The target is a DUF3892 domain-containing protein from Bacillales.

Target sequence: MAEQIVAVRKNEDGGDIVEMKLSSGEVVDYKQAQQMADNGEIEHVNTFKGRDGEKHLRSDADGDPSNNLDNLPQF

Starting antibody Fv, with heavy (HC) and light (LC) chains each numbered sequentially: VH: EVQLVESGGGLIQPGGSLRLSCAASGLTISDYAMSWVRQAPGKGLEWVSVLFISGKAFYAGSVKGRFTISRDNSKNTLYLQMNSLRAEDTAVYYCARILELGEMDVWGQGTTVTVSS VL: DIQMTQSPSSLSASVGDRVTITCRASQSIDYYLNWYQQKPGKAPKLLIYAASNLESGVPSRFSGSGSGTDFTLTISSLQPEDFATYYCQQGYSIRSFTFGPGTKVDIK

Computed backbone of the complex, before any changes:
């Protein structure tokens, strides 16, 4: 069963997401979340390769605020 | 150095099927989100479908249920299976690579599909 | 889906003119707006990504601006090789990469 991201933790500077809490209660780091998204294990997000050559996680922007990473509570 | 080459277009009757291919060189297709975009004669660009690294796909409403995007990583090739073709599907079909900001930075030359009685 | 409109649908201008093309999204797309040039019989070519970033190899006479719902492509001094159709495209909703209807630029 696919997970959803329900909360995020940002670094001390408040800029970057460093960990994500999944609907199962599991907490994963950003790299683990990218791998899970690539495997189809997390709903409402997909990865892209950026111009810097690095993978980036993006919300699908489907109109549901709970599916947007920017709107999730912090933990 | 990066190149996308579409093929498989042709003349087909309404109700028919075609499979388009997009062969990639200079990039590994499974590393990127990939898209099909079409253009009817004398008309603008219309986004058709996207395939993400995960294998998740989305479709324009006009083709959903009739078209299927897929890839074969061993052949480094993207496909568009088009079923139940209609006259309004007549277009040049392009494949394109999509980067993080949604920009399509690499395009193929296009392959022409004509659906006519 | 996010609907994209462009204005004008076509225009004619002289070499050296400043040309402005506008693009409007039906909802905020932040800065996720890309511009393409397409010449007859050719595939589209990316000009500008994320509203204002010039793609490598694109002449500096092209520039982009805007955010939210309203965006502008400007050609500061139109050249004969700029005869083309220009398309905007939103990259905000990754479920549907919608294009604008295009603006045809003819050189007089």
């Amino acid at each position: 069963m696919a997970e959803q991201i329900v909360a995020v933790r940002k670094n001390e500077d408040g800029g970057d997401i460093v960990e994500m809490k999944l609907s199962s209660g599991e907490v994963v780091d950003y790299k683990q979340a990218q791998q899970m998204a690539d495997n189809g294990e997390i709903e409402h997000v997909n990865t892209f390769k950026g111009r810097d050559g690095e993978k980036h996680l993006r919300s699908d922007a489907d109109g549901d605020p709970s599916n947007n990473l920017d709107n999730l509570p912090q933990f | 150095e990066v190149q996308l080459v579409e093929s498989g277009g042709g003349l087909i009757q309404p109700g028919g099927s075609l499979r388009l291919s997009c062969a990639a060189s200079g990039l590994t297709i499974s590393d990127y989100a990939m898209s099909w975009v079409r253009q009817a004669p004398g008309k603008g660009l219309e986004w058709v479908s996207v395939l993400f690294i995960s294998g998740k796909a989305f479709y324009a409403g006009s083709v959903k249920g009739r078209f299927t995007i897929s890839r074969d990583n061993s052949k480094n090739t993207l496909y568009l299976q088009m079923n139940s073709l209609r006259a309004e599907d007549t277009a040049v079909y392009y494949c394109a690579r999509i980067l993080e900001l949604g920009e399509m930075d690499v395009w193929g030359q296009g392959t022409t599909v004509t659906v006519s009685s | 889906d996010i609907q994209m409109t462009q204005s004008p649908s076509s225009l004619s201008a002289s070499v050296g003119d400043r040309v402005t093309i506008t693009c409007r999204a039906s909802q905020s797309i932040d800065y996720y707006l890309n511009w393409y040039q397409q010449k007859p019989g050719k595939a589209p070519k990316l000009l500008i990504y994320a509203a204002s970033n010039l793609e490598s190899g694109v002449p500096s006479r092209f520039s982009g601006s805007g955010s939210g719902t309203d965006f502008t492509l400007t050609i500061s001094s139109l050249q004969p090789e700029d005869f083309a159709t220009y398309y905007c495209q939103q990259g905000y909703s990754i479920r549907s990469f919608t294009f604008g209807p295009g603006t045809k630029v003819d050189i007089k």

All structures and changes in binding described here were predicted by computation, and none was checked by experiment.

## Step 1: HC Ser54 and LC Gly91

Histidine went in place of HC Ser54, and glutamate in place of LC Gly91. The serine had touched target Asp38 and hydrogen-bonded to Asn46, while the glycine backbone had bonded to target Arg58.

The predicted effect was strongly negative, and the starting design remained the template. No reliable binding pose emerged. Either larger side chain may have crowded the interface.

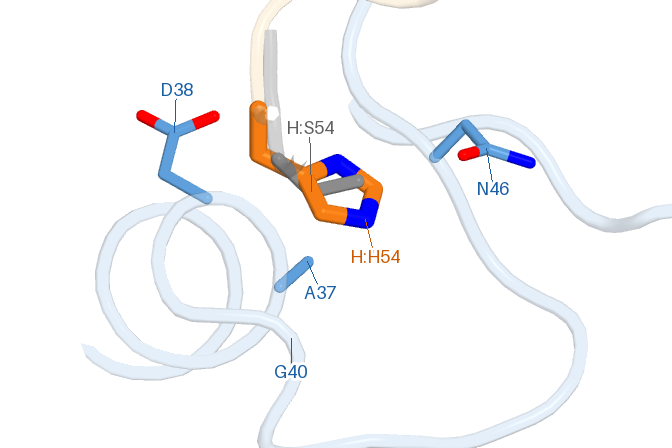
Histidine in place of HC Ser54 near target Asp38 and Asn46, with the old side chain gray, the new one orange and target residues blue. These views use one predicted model apiece and draw its polar contacts as dashes; a bond that most other predictions lack is treated as absent in the text.

## Step 2: HC Glu100

The edit was leucine in place of HC Glu100, a CDR-H3 residue that lay against target Phe48 and His56 and made backbone hydrogen bonds with Lys49 and Arg58.

This was computed to be favorable and became the template. Leucine kept those interactions and added packing against target Gly50 and Arg58, while HC Ile53 gained contact with target Thr47. A nonpolar side chain probably suited this partly aromatic surface better than a carboxylate, which is costly to strip of water.

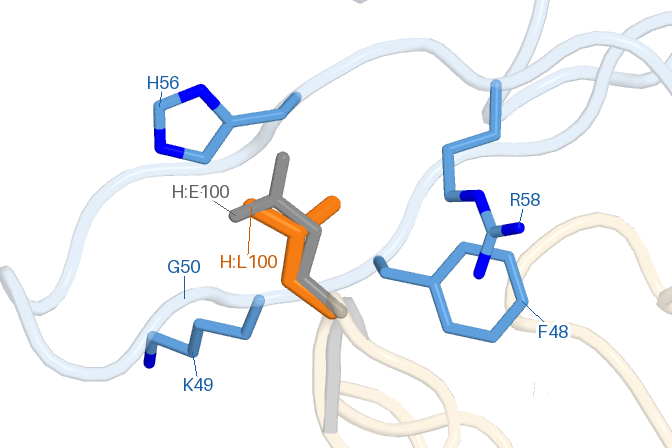
Leucine in place of HC Glu100, with target Phe48, Lys49, Gly50, His56 and Arg58.

## Step 3: HC Ile53 and LC Ser93

Tyrosine was put in place of HC Ile53, which rested on target Asp38 and Thr47, and aspartate in place of LC Ser93, which grazed target Asp60 and Ala61.

The pair was predicted to be damaging and was dropped. The tyrosine touched Asp38 but not Thr47, and the aspartate stayed peripheral. A poorly fitting ring or added negative charge near target Asp60 could have been responsible.

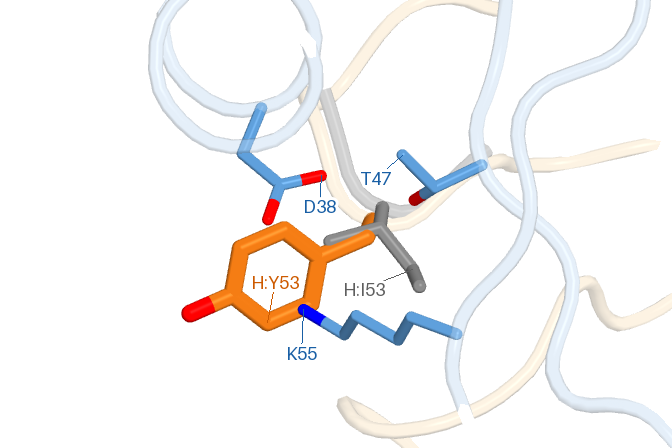
Tyrosine in place of HC Ile53, with target Asp38, Thr47 and Lys55.

## Step 4: LC Tyr49

This step tried aspartate in place of LC Tyr49, a framework residue lying against target Arg51.

The change was computed to be unfavorable, so the template stood. Aspartate did form a salt bridge with Arg51, while HC Ile53 lost target Thr47. Since HC Glu103 and LC Glu55 already offered that arginine negative charge, a ring against its side chain was probably worth more than another acid.

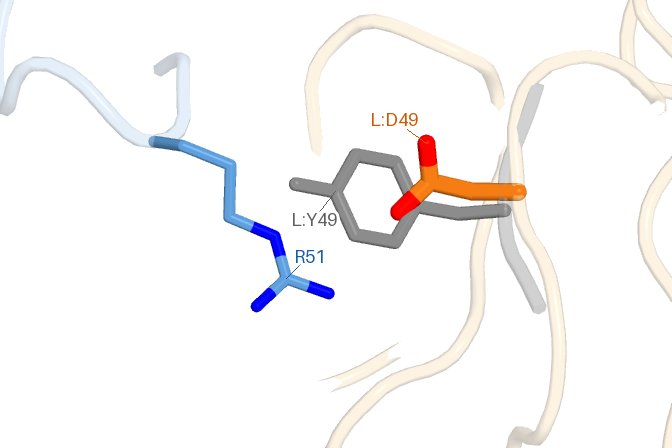
Aspartate in place of LC Tyr49, beside target Arg51.

## Step 5: HC Ile53 and LC Gly91

Leucine in place of HC Ile53 was combined with histidine in place of LC Gly91. The isoleucine had contacted target Asp38 and Thr47, and the glycine backbone had bonded to target Arg58.

These edits were predicted to be severely damaging and were discarded. The complex could not be modelled with confidence. As in step 1, LC Gly91 had acquired a sizable side chain, suggesting little room there, although neither step isolated that edit.

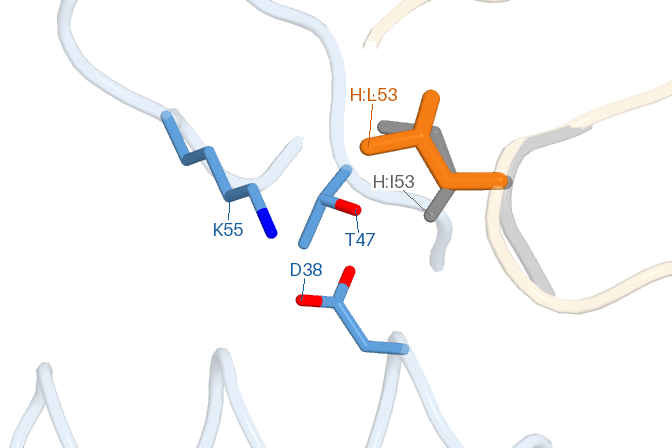
Leucine in place of HC Ile53, with target Asp38, Thr47 and Lys55.

## Step 6: HC Tyr32 and HC Ala33

CDR-H1 received aspartate in place of HC Tyr32, which leaned on target Lys49, and proline in place of HC Ala33, which touched target Phe48.

The predicted effect was positive, and both edits entered the template. Aspartate formed a salt bridge with Lys49, and proline kept the Phe48 contact. HC Asp31 gave up its own bridge to that lysine, HC Arg97 now sat near the lysine's like charge, and HC Ile53 lost target Thr47. A better placed acid, a stiffer loop, or both may have outweighed these costs.

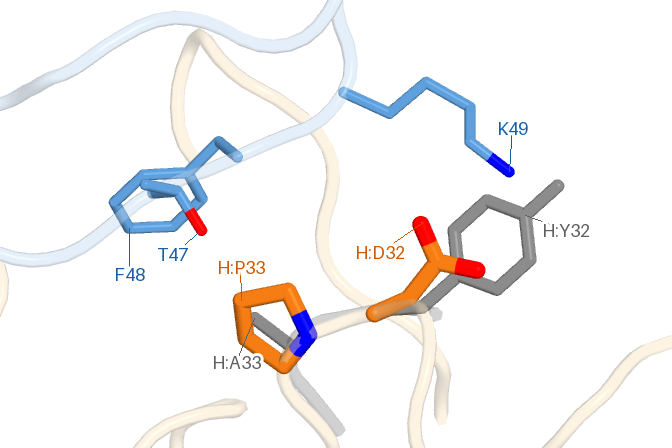
Aspartate in place of HC Tyr32 and proline in place of HC Ala33, with target Thr47, Phe48 and Lys49.

## Step 7: HC Glu103

Glutamine in place of HC Glu103 altered a residue that formed a salt bridge with target Arg51.

Here the predicted effect was negative, and glutamate stayed. Glutamine hardly reached the arginine, which paired with HC Asp105 instead. Because glutamine has nearly the shape of glutamate, the charge at this position seemed to be what mattered.

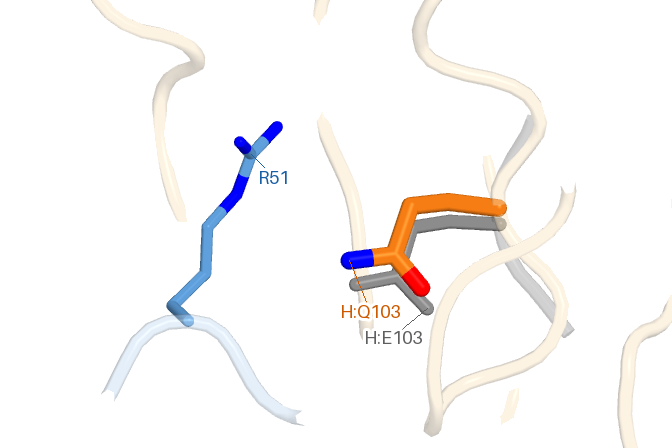
Glutamine in place of HC Glu103, beside target Arg51.

## Step 8: LC Ser93 and LC Arg95

Threonine went in place of both LC Ser93 and LC Arg95 in CDR-L3. In the current template the serine hydrogen-bonded to target Asp62, and the arginine lay against target Asp60 and Asp62.

Together they were predicted to be advantageous and were carried forward. LC Thr93 bonded to the backbone of target Ala61, and LC Thr95 packed against Asp60. HC Lys56 traded a salt bridge with target Asp60 for bonds to the backbone of target Ile42 and Val45. Compact polar residues may have fitted this target loop better, but their separate contributions were unknown.

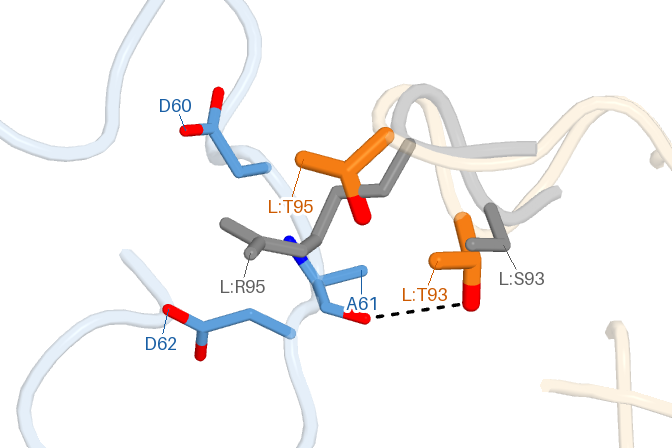
Threonines in place of LC Ser93 and LC Arg95, with target Asp60, Ala61 and Asp62.

## Step 9: HC Ile53

Phenylalanine was tried in place of HC Ile53, which now contacted target Asp38.

The edit was computed to be unfavorable and was not kept. The ring still touched Asp38, so the contacts did not explain the result. Taken with step 3, it suggested that this position accommodated aromatic rings poorly.

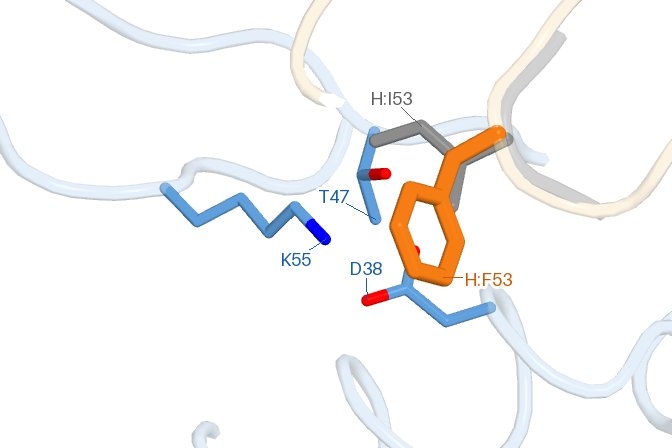
Phenylalanine in place of HC Ile53, with target Asp38, Thr47 and Lys55.

## Step 10: HC Phe58 and LC Tyr49

The edits were tyrosine in place of HC Phe58, which only brushed target Asp60, and phenylalanine in place of LC Tyr49, which packed against target Arg51.

The predicted effect was about neutral, leaving the template unchanged. HC Tyr58 hydrogen-bonded to Asp60, and LC Phe49 stayed against Arg51. The new bond may simply have replaced one with water.

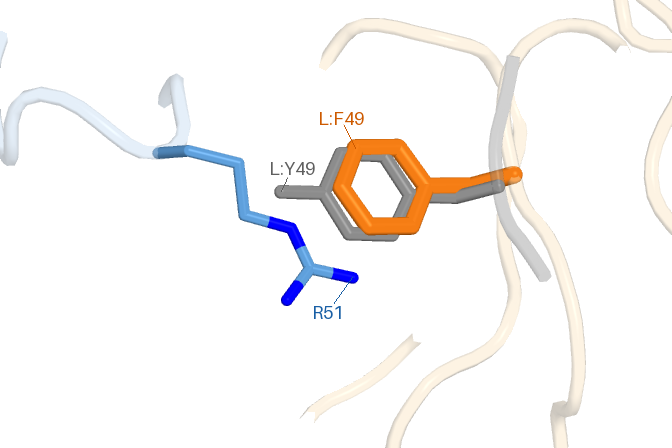
Phenylalanine in place of LC Tyr49, beside target Arg51.

## Step 11: LC Tyr49 and LC Phe97

Phenylalanine in place of LC Tyr49 was paired with leucine in place of LC Phe97. The old rings had contacted target Arg51 and Phe48, respectively.

Both together were predicted to be tolerated, without a gain, and were not adopted. LC Phe49 kept its contact, but LC Leu97 made no lasting one, and HC Leu99 and HC Glu103 lost packing against Arg51. Other binder residues around Phe48 may have made the LC Phe97 contact dispensable.

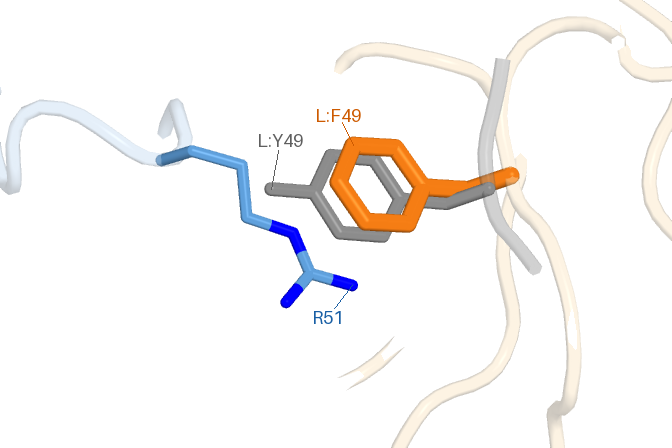
Phenylalanine in place of LC Tyr49, with target Arg51.

## Step 12: LC Tyr49

Phenylalanine in place of LC Tyr49, the ring against target Arg51, was now tested alone.

It was computed to make little difference, and tyrosine was retained. Phenylalanine made the same contact. Read alongside the aspartate of step 4, this implied that the ring mattered and the hydroxyl did not.

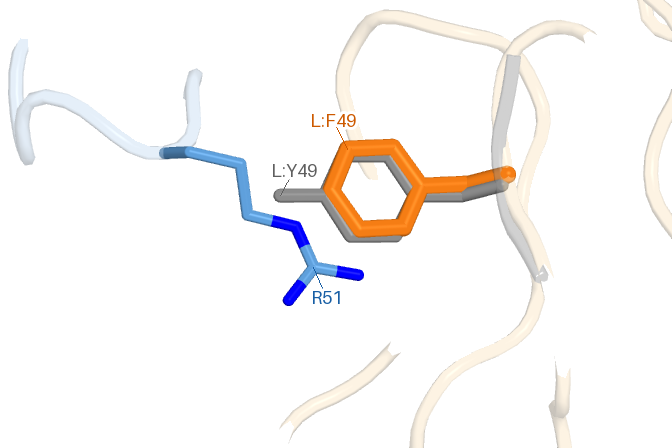
Phenylalanine in place of LC Tyr49, next to target Arg51.

## Step 13: LC Tyr32 and LC Gly91

Phenylalanine went in place of LC Tyr32, which lay against target Arg58, and valine in place of LC Gly91, whose backbone bonded to the same arginine.

The combination was computed to be unfavorable and was set aside. Both interactions survived, but LC Phe97 lost target Phe48. Valine may have nudged its neighbors, consistent with tight space at LC position 91, though the missing hydroxyl could also have contributed.

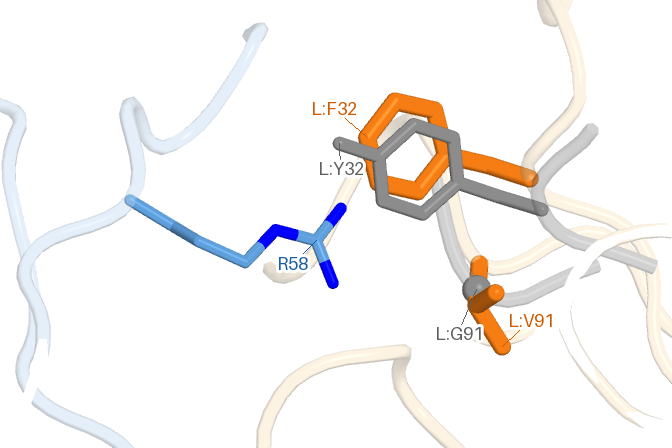
Phenylalanine in place of LC Tyr32 and valine in place of LC Gly91, with target Arg58.

## Step 14: HC Ser54 and LC Tyr92

This step put tryptophan in place of HC Ser54, which touched target Asp38, and arginine in place of LC Tyr92, which contacted target Ala61 and bonded through its backbone to Arg58.

The predicted effect was sharply negative, and the template was kept. Tryptophan added contact with target Gly40 and a hydrogen bond to Asn46, but HC Lys56 lost both bonds to the target backbone. LC Arg92 kept its backbone bond, lost Ala61 and brought positive charge close to target Arg58. Repulsion, displacement by the bulky ring, or both were plausible causes.

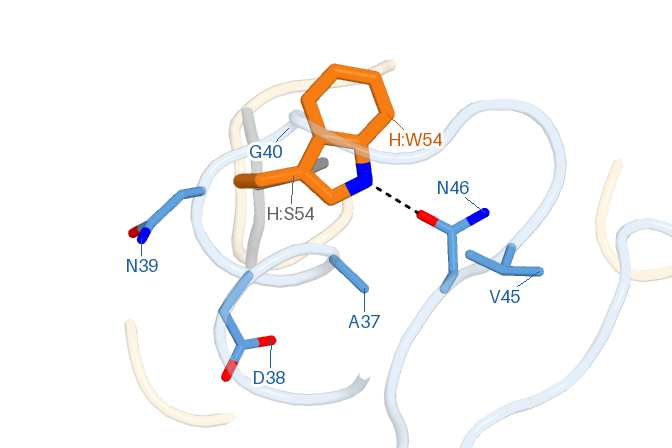
Tryptophan in place of HC Ser54, with target Asp38, Gly40 and Asn46.

## Step 15: HC Leu100 and HC Leu101

Methionine in place of HC Leu100 came with phenylalanine in place of HC Leu101. The first leucine packed against target Phe48, Gly50, His56 and Arg58, while the second only skimmed Arg58.

The pair was predicted to be tolerated but no better, so the leucines remained. Methionine preserved the backbone bonds to target Lys49 and Arg58 and the packing against Gly50 and His56, but no longer packed against Phe48 or Arg58. The phenylalanine stayed peripheral. Nonpolar character at HC position 100 apparently mattered more than exact shape.

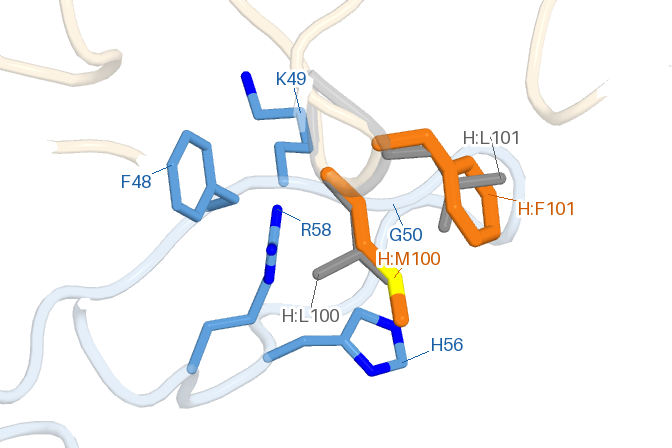
Methionine in place of HC Leu100 and phenylalanine in place of HC Leu101, with target Phe48, Gly50, His56 and Arg58.

## Step 16: HC Ile29

Leucine was placed in CDR-H1 in place of HC Ile29, which had no persistent target contact.

The predicted effect was negligible, and the edit was not taken up. Leucine also stayed clear of the target, as expected for a conservative exchange outside the interface.

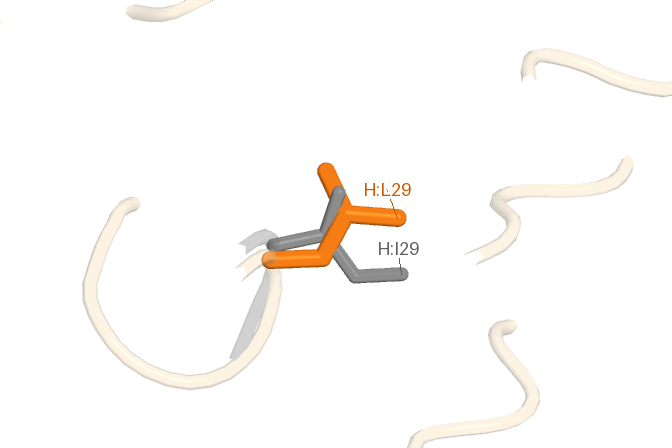
Leucine in place of HC Ile29, with no target residue near enough to be drawn.

## The resulting design

The best design was the template from step 8, carrying HC Asp32, HC Pro33, HC Leu100, LC Thr93 and LC Thr95. It was predicted to be far more favorable than the start, with moderate confidence in the modelled interface.

Final sequence: VH: EVQLVESGGGLIQPGGSLRLSCAASGLTISDDPMSWVRQAPGKGLEWVSVLFISGKAFYAGSVKGRFTISRDNSKNTLYLQMNSLRAEDTAVYYCARILLLGEMDVWGQGTTVTVSS VL: DIQMTQSPSSLSASVGDRVTITCRASQSIDYYLNWYQQKPGKAPKLLIYAASNLESGVPSRFSGSGSGTDFTLTISSLQPEDFATYYCQQGYTITSFTFGPGTKVDIK

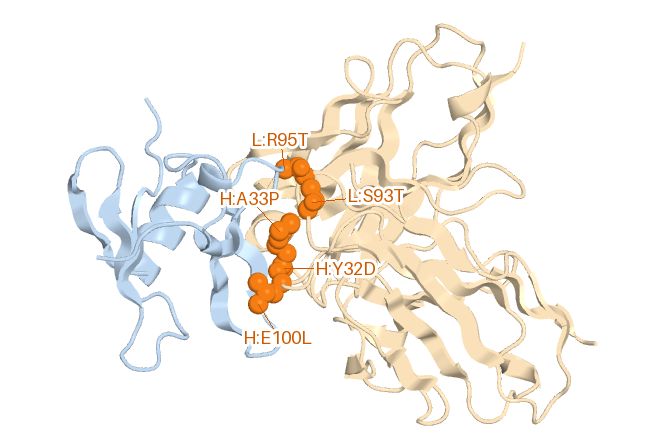
The whole final complex, with the target pale blue, the binder pale orange and side chains that differ from the start as orange spheres.

The predictions favored nonpolar cover for the target strands around Phe48, Gly50 and His56. Leucine or methionine served at HC position 100, anchored by backbone bonds to target Lys49 and Arg58, while HC Pro33, HC Phe52, HC Ile98 and LC Ile94 surrounded Phe48.

The target's basic residues called for different partners. Lys49 paired with HC Asp32, introduced together with the proline. Arg51 was best served by an acid at HC position 103 and an aromatic ring at LC position 49. Arg58 was held by LC Tyr32 and the backbones of LC Gly91 and LC Tyr92. Beside the target loop at Asp60 and Ala61, the predictions favored the threonine pair at LC positions 93 and 95.

They argued against neutralizing HC Glu103, replacing the LC Tyr49 ring with an acid, or putting a ring at HC position 53. Less certainly, since these edits only came in pairs, they favored keeping LC Gly91, keeping HC position 54 small, and avoiding positive charge beside target Arg58.